Scientist: The target is a bacterial KTSC domain-containing protein: MPYFDSTAIRRAEYEPSTRTLTIWFVGNGDPYDYPAVPSAVFDGLCRADSQGQFFNACIRDVYPGRRRVRPRRPGKRPHPRSPT

The starting nanobody is: QVQLVESGGGVVQPGRSLRLSCAASGFSSKYSAIGWYRQAPGKQRELVASIIEILDVPNYADSVKGRFTISRDNSKNTMYLQMNSLKPEDTAVYYCAKKEPVYGLDAYTYWGQGTQVTVSS

This is the structural model for those sequences.
Amino acid sequence: MPYFDSTAIRRAEYEPSTRTLTIWFVGNGDPYDYPAVPSAVFDGLCRADSQGQFFNACIRDVYPGRRRVRPRRPGKRPHPRSPT
Amino acid sequence: QVQLVESGGGVVQPGRSLRLSCAASGFSSKYSAIGWYRQAPGKQRELVASIIEILDVPNYADSVKGRFTISRDNSKNTMYLQMNSLKPEDTAVYYCAKKEPVYGLDAYTYWGQGTQVTVSS
Repeated sequence: MPYFDSTAIRRAEYEPSTRTLTIWFVGNGDPYDYPAVPSAVFDGLCRADSQGQFFNACIRDVYPGRRRVRPRRPGKRPHPRSPT
Repeated sequence: QVQLVESGGGVVQPGRSLRLSCAASGFSSKYSAIGWYRQAPGKQRELVASIIEILDVPNYADSVKGRFTISRDNSKNTMYLQMNSLKPEDTAVYYCAKKEPVYGLDAYTYWGQGTQVTVSS
């Protein structure tokens, strides 16, 4: 069973019109987008005593997360590390 | 420990319905999800439907939306999967699963033994 060395959430945002949850994890520069997330799930994440536990049980691998890709500037190397 | 016992599988003709039940017992953390996965021979196990217990919010795989309904009896620790308009492609072993967070980095998934659903033409 693979696991990742970061479960902490630094920031989360939610766009109701697209139902997209965006999460910035500790130690990662690029956030992850989770599609088709009901607003009640975002509200649950925000109200959770442990947002990391909520994410790991209720969001991770339930909604397919995708690392947000920004336009690459010349000279930058991609360094993807992500929880899944 | 968490224990999960599935029931309700069987052999049915296409277009028919089945209802699966999953009786859950044992420890449950505040943030847990319970659901159904299935595995057909030679294929990977896939999520069919899940529900976040504290929110009572369901999620469905695209292949079953509009045909399957997950529900819970809040008083009985029992989860149900109503499977309507069954197709041969739904033939698989269906597993009840409960996903519990563990301290630190991950979650642990408890699995039932599985119940066979066969949709034969």

Colleague: All structures and changes in binding here are computed predictions, unconfirmed by measurement.

Scientist: Numbering each chain sequentially, the binder's Pro101 in CDR3 rests against the target's Gln53 and Ala57. Is valine in place of Pro101 likely to hurt the interaction?

Colleague: No, it is predicted to help, and this variant becomes the incumbent, the design that mutations build on. Valine keeps only the Gln53 contact. The binder's Asn59 loses its packing against target Val62, but its Lys99 gains a hydrogen bond to the backbone of target Asn56. Removing the rigid proline may let the loop settle better.

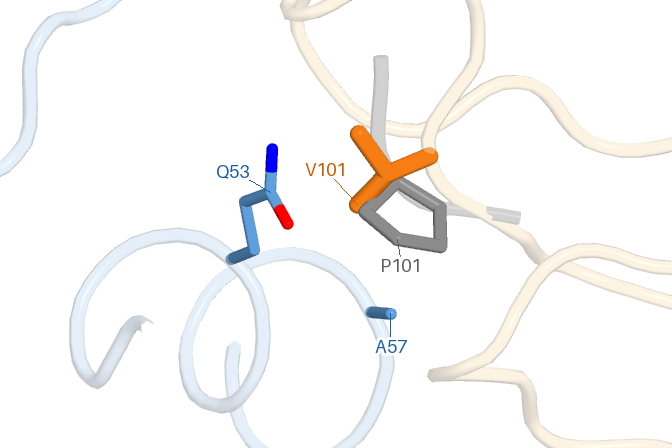
Valine (orange) in place of Pro101 (gray), with target Gln53 and Ala57 in blue. In every panel, a dashed line is a polar contact in that particular model; the discussion ignores those that don't recur across predictions.

Scientist: Next door, Glu100 only grazes target Ala57. Does phenylalanine in place of Glu100 lose or gain affinity?

Colleague: It gains predicted affinity and is carried forward. Phenylalanine also just grazes Ala57, so the contacts don't explain the gain.

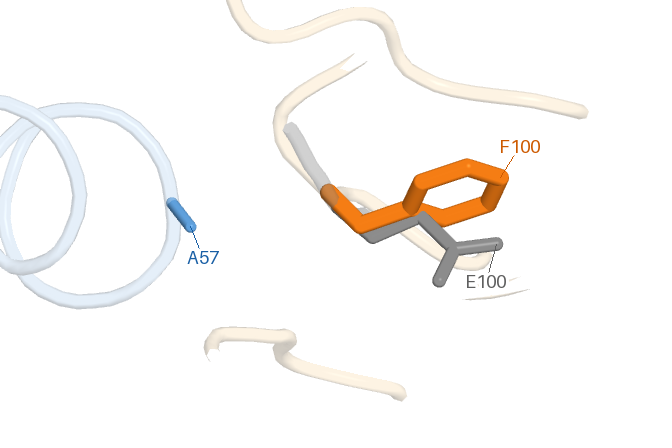
Phenylalanine in place of Glu100, near target Ala57.

Scientist: In CDR2, Asn59 hydrogen-bonds to the backbone of target Val62 and lies against target Tyr63. Is glutamate in place of Asn59 bad news?

Colleague: Yes, modelled binding suffers. Glutamate touches both residues but loses the hydrogen bond, and binder Val57 leaves target Val41. The missing bond is a likely cause.

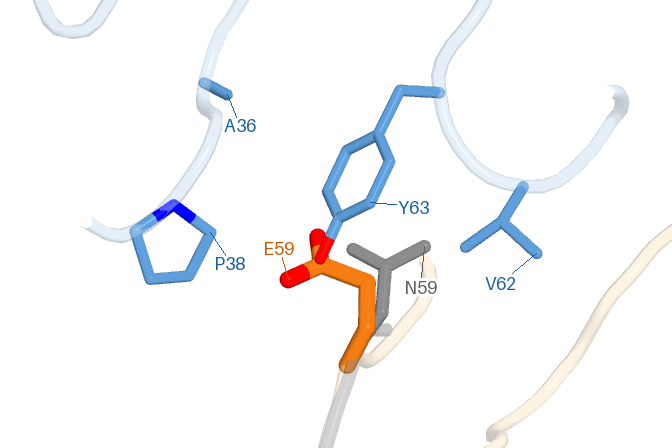
Glutamate in place of Asn59, with target Pro38, Val62 and Tyr63.

Scientist: Ser28 in CDR1 has no lasting contact with the target. Would you expect threonine in place of Ser28 to destabilise the complex?

Colleague: No, predicted stability is about the same, and the incumbent stays. Threonine makes no lasting contact either, which probably explains the tolerance, although binder Leu105 loses touch with target Asp5.

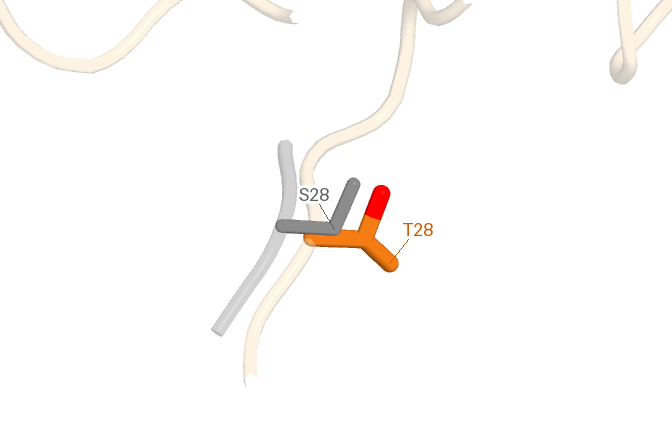
Threonine in place of Ser28, with no target residue close enough to show.

Scientist: Tyr31 in CDR1 sits against the target's Ala48, Gln53 and Phe54, and hydrogen-bonds to both the side chain and backbone of its Asp49. Is leucine in place of Tyr31 likely to hurt?

Colleague: Yes, it is predicted to hurt badly. Leucine still reaches Gln53 and Phe54 but loses Ala48 and both hydrogen bonds. The salt bridge from binder Lys30 to Asp49 goes too. A shorter side chain without a hydroxyl apparently cannot support this polar network.

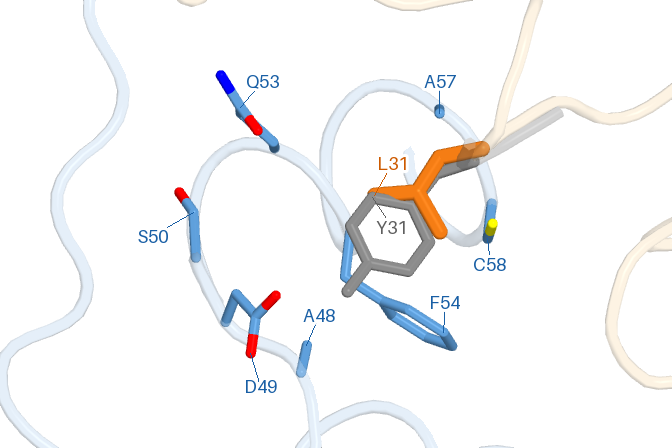
Leucine in place of Tyr31, with target Ala48, Asp49, Gln53 and Phe54.

Scientist: Leu55 in CDR2 contacts target Gly44 and Phe54. Does isoleucine in place of Leu55 lose or gain affinity?

Colleague: It gains computed affinity, giving a new incumbent. Isoleucine meets target Val41 instead, while binder Ile52 picks up Phe54. Moving the side chain's branch point may let these two binder residues share the hydrophobic surface more snugly.

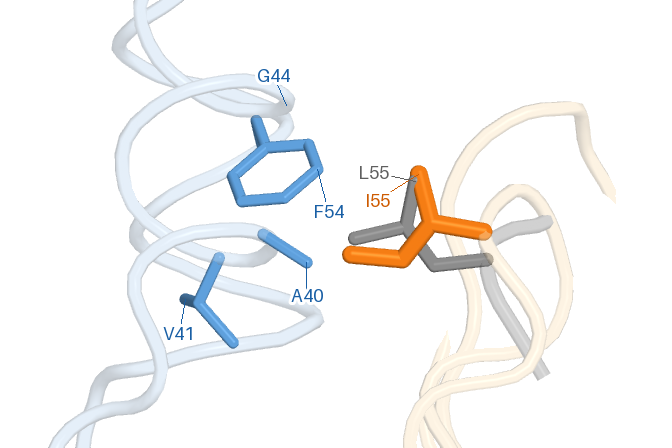
Isoleucine in place of Leu55, with target Val41, Gly44 and Phe54.

Scientist: Lys99 in CDR3 hydrogen-bonds to the target backbone at Asn56 and Arg60, and touches its Ala57. Is glutamine in place of Lys99 bad news?

Colleague: Yes, predicted binding falls. Glutamine keeps the Asn56 bond and both touches and hydrogen-bonds to target Asp61, but gives up Arg60 and Ala57. Lysine's long reach and charged tip probably suit the backbone carbonyls better.

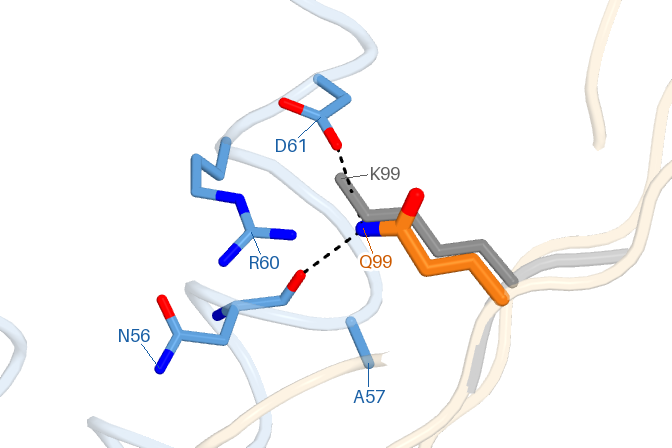
Glutamine in place of Lys99, with target Asn56, Ala57, Arg60 and Asp61.

Scientist: Ile52 in CDR2 now nestles against target Val41, Phe54 and Cys58. Would tyrosine in place of Ile52 destabilise the complex?

Colleague: Yes, a large destabilisation is expected. The variant cannot be placed reliably on the target, so its contacts are unknown. The ring may be too bulky for that space.

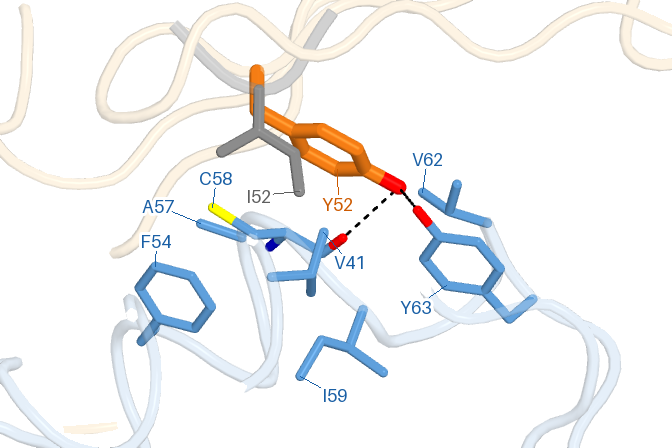
Tyrosine in place of Ile52, with target Val41, Phe54, Cys58 and their neighbours.

Scientist: Back at binder Tyr31, with its packing and its hydrogen bonds to target Asp49, is tryptophan in place of Tyr31 likely to hurt?

Colleague: Yes, the predicted damage is large. Tryptophan preserves the packing and the bond to the Asp49 side chain, but loses the bond to its backbone, and binder Leu105 leaves target Asp5. Leucine at position 31 also lacks that backbone bond, suggesting that the placement of tyrosine's hydroxyl matters.

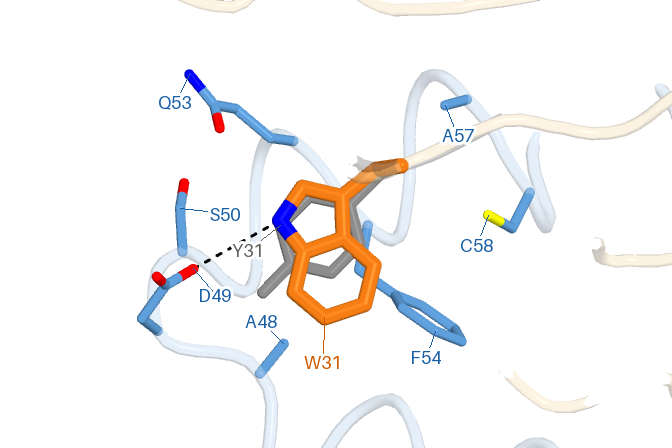
Tryptophan in place of Tyr31, with target Ala48, Asp49, Gln53 and Phe54.

Scientist: Does glutamate in place of Ile52, the residue against target Val41, Phe54 and Cys58, lose or gain affinity?

Colleague: It loses a great deal of predicted affinity, again with no trustworthy binding geometry. Burying a charge among nonpolar residues is probably costly. Together with the tyrosine variant, this points to a need for a compact hydrophobic side chain.

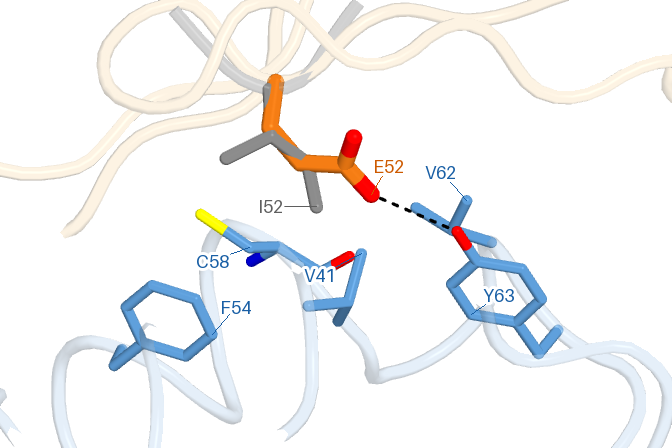
Glutamate in place of Ile52, with target Val41, Phe54 and Cys58.

Scientist: Pro58 in CDR2 only brushes target Tyr63. Is leucine in place of Pro58 bad news?

Colleague: Yes, modelled binding weakens. Leucine has no persistent target contact. Binder Ile52 and Asn59 make new contacts with Tyr63, but Ile52 leaves target Val41 and Phe54, and the binder's framework Leu47 leaves target Val62. Proline may hold the loop in a shape that positions its neighbours.

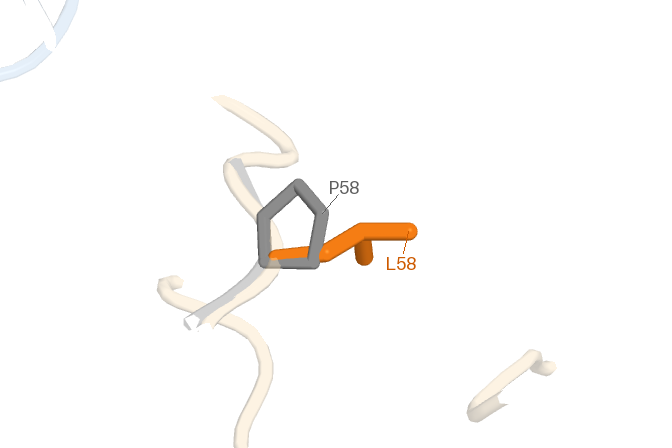
Leucine in place of Pro58, with no target residue near enough to draw.

Scientist: Binder Asn59 still bonds to the target's Val62 backbone and touches its Tyr63. Would valine in place of Asn59 destabilise the complex?

Colleague: Yes, the complex is predicted to be less stable. Valine keeps Tyr63, but the hydrogen bond disappears, as does binder Leu47's contact with Val62. Neither valine nor glutamate has asparagine's amide, which seems to be the useful feature.

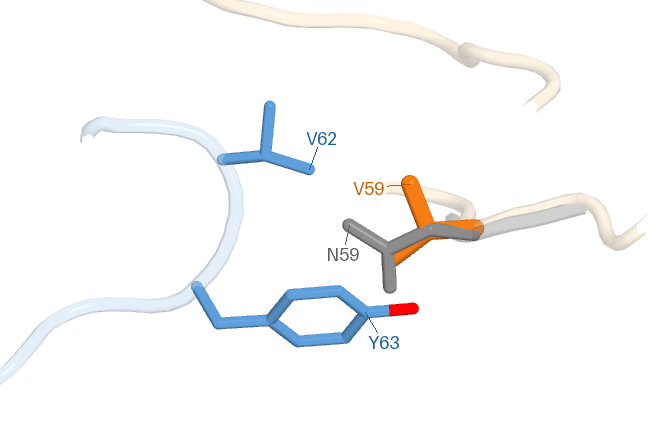
Valine in place of Asn59, with target Val62 and Tyr63.

Scientist: The binder's Ser50, in CDR2, scarcely reaches target Val62. Is aspartate in place of Ser50 likely to hurt?

Colleague: Yes, it is predicted to hurt severely. No dependable arrangement of the complex emerges, so I can only infer that a larger, charged group fits poorly beside nonpolar Val62.

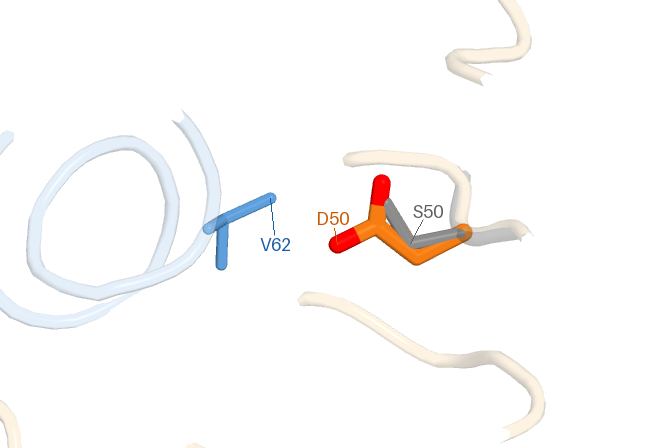
Aspartate in place of Ser50, laid onto the incumbent's pose near target Val62.

Scientist: Phe100 in CDR3 makes only glancing contact with target Ala57. Does leucine in place of Phe100 lose or gain affinity?

Colleague: Neither, as predicted affinity is about level, so phenylalanine stays. Leucine's contact is just as marginal. Perhaps what counts here is having a hydrophobic residue, or simply shedding glutamate's charge.

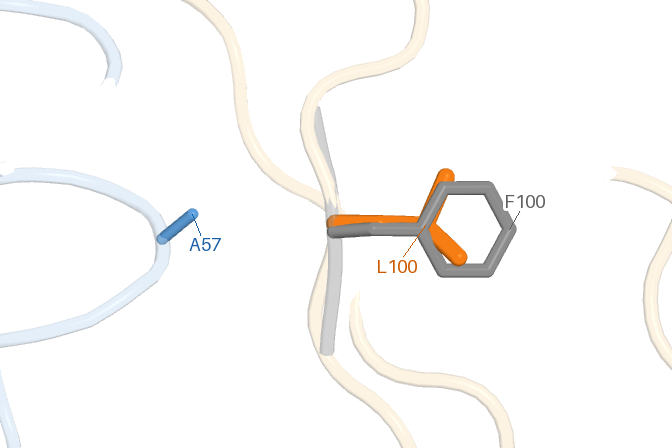
Leucine in place of Phe100, near target Ala57.

Scientist: Val101 in CDR3 leans on target Gln53. Is proline in place of Val101 bad news?

Colleague: Yes, computed binding drops. Proline regains target Ala57, and binder Asp106 forms a salt bridge with target Arg60. However, binder Gly104 loses its backbone hydrogen bond to Gln53, and binder Leu105 comes off target Gly52 and Gln53. Valine's advantage therefore seems to lie in how the rest of the loop sits.

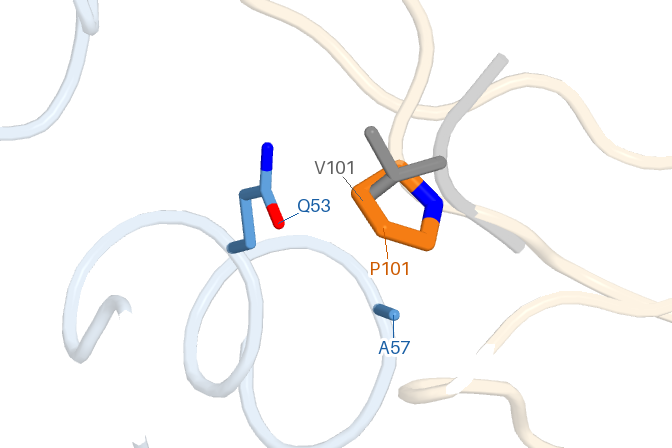
Proline in place of Val101, with target Gln53 and Ala57.

Scientist: The binder's Ile54, in CDR2, just skims the target's Phe54. Would tyrosine in place of Ile54 destabilise the complex?

Colleague: Yes, predicted stability falls sharply. Tyrosine actually makes fuller contact with Phe54, so the contacts don't account for the loss. Its bulk might strain the loop.

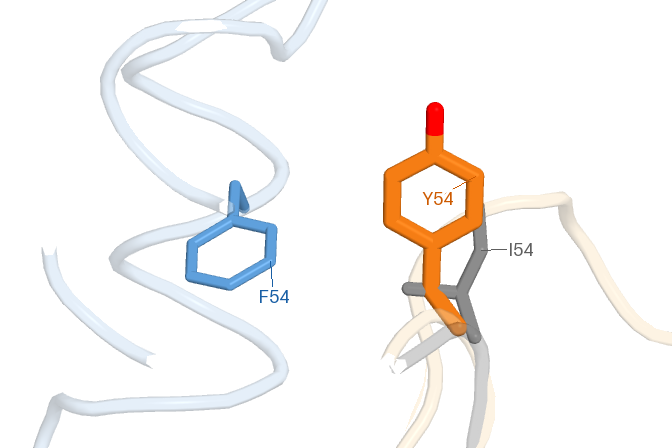
Tyrosine in place of Ile54, with target Phe54.

Scientist: Which design ranks highest overall?

Colleague: The incumbent, with isoleucine in place of Leu55, phenylalanine in place of Glu100 and valine in place of Pro101. It is predicted to bind far better than the start, and its interface is modelled with confidence.

Its sequence is: QVQLVESGGGVVQPGRSLRLSCAASGFSSKYSAIGWYRQAPGKQRELVASIIEIIDVPNYADSVKGRFTISRDNSKNTMYLQMNSLKPEDTAVYYCAKKFVVYGLDAYTYWGQGTQVTVSS

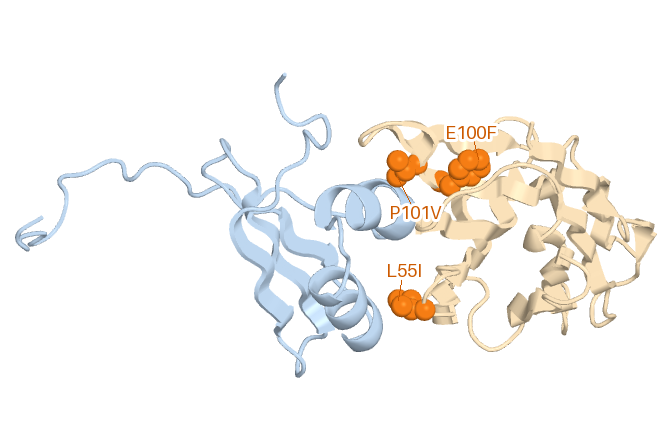
The final complex, with the target pale blue, the binder pale orange and the side chains that differ from the start as orange spheres.

Scientist: So what does this target want from a binder?

Colleague: The predictions favor compact hydrophobic side chains against the target's Val41, Phe54 and Cys58, supplied by the binder's Ile52 and Ile55. Around them, they favor polar groups that reach the target's backbone: the binder's Tyr31 for target Asp49, its Asn59 for target Val62, and its Lys99 for target Asn56 and Arg60. The binder's Pro58 and Val101 appear to help through loop shape, while position 100 accepts phenylalanine or leucine, and position 28 serine or threonine.

In the binder, they argue against negative charge at 50, 52 and 59, and probably at 100, as well as tyrosine's bulk at 52 or 54 and proline at 101. They also disfavor giving up the hydrogen bonds to the target's backbone, even when the replacement keeps much of the packing.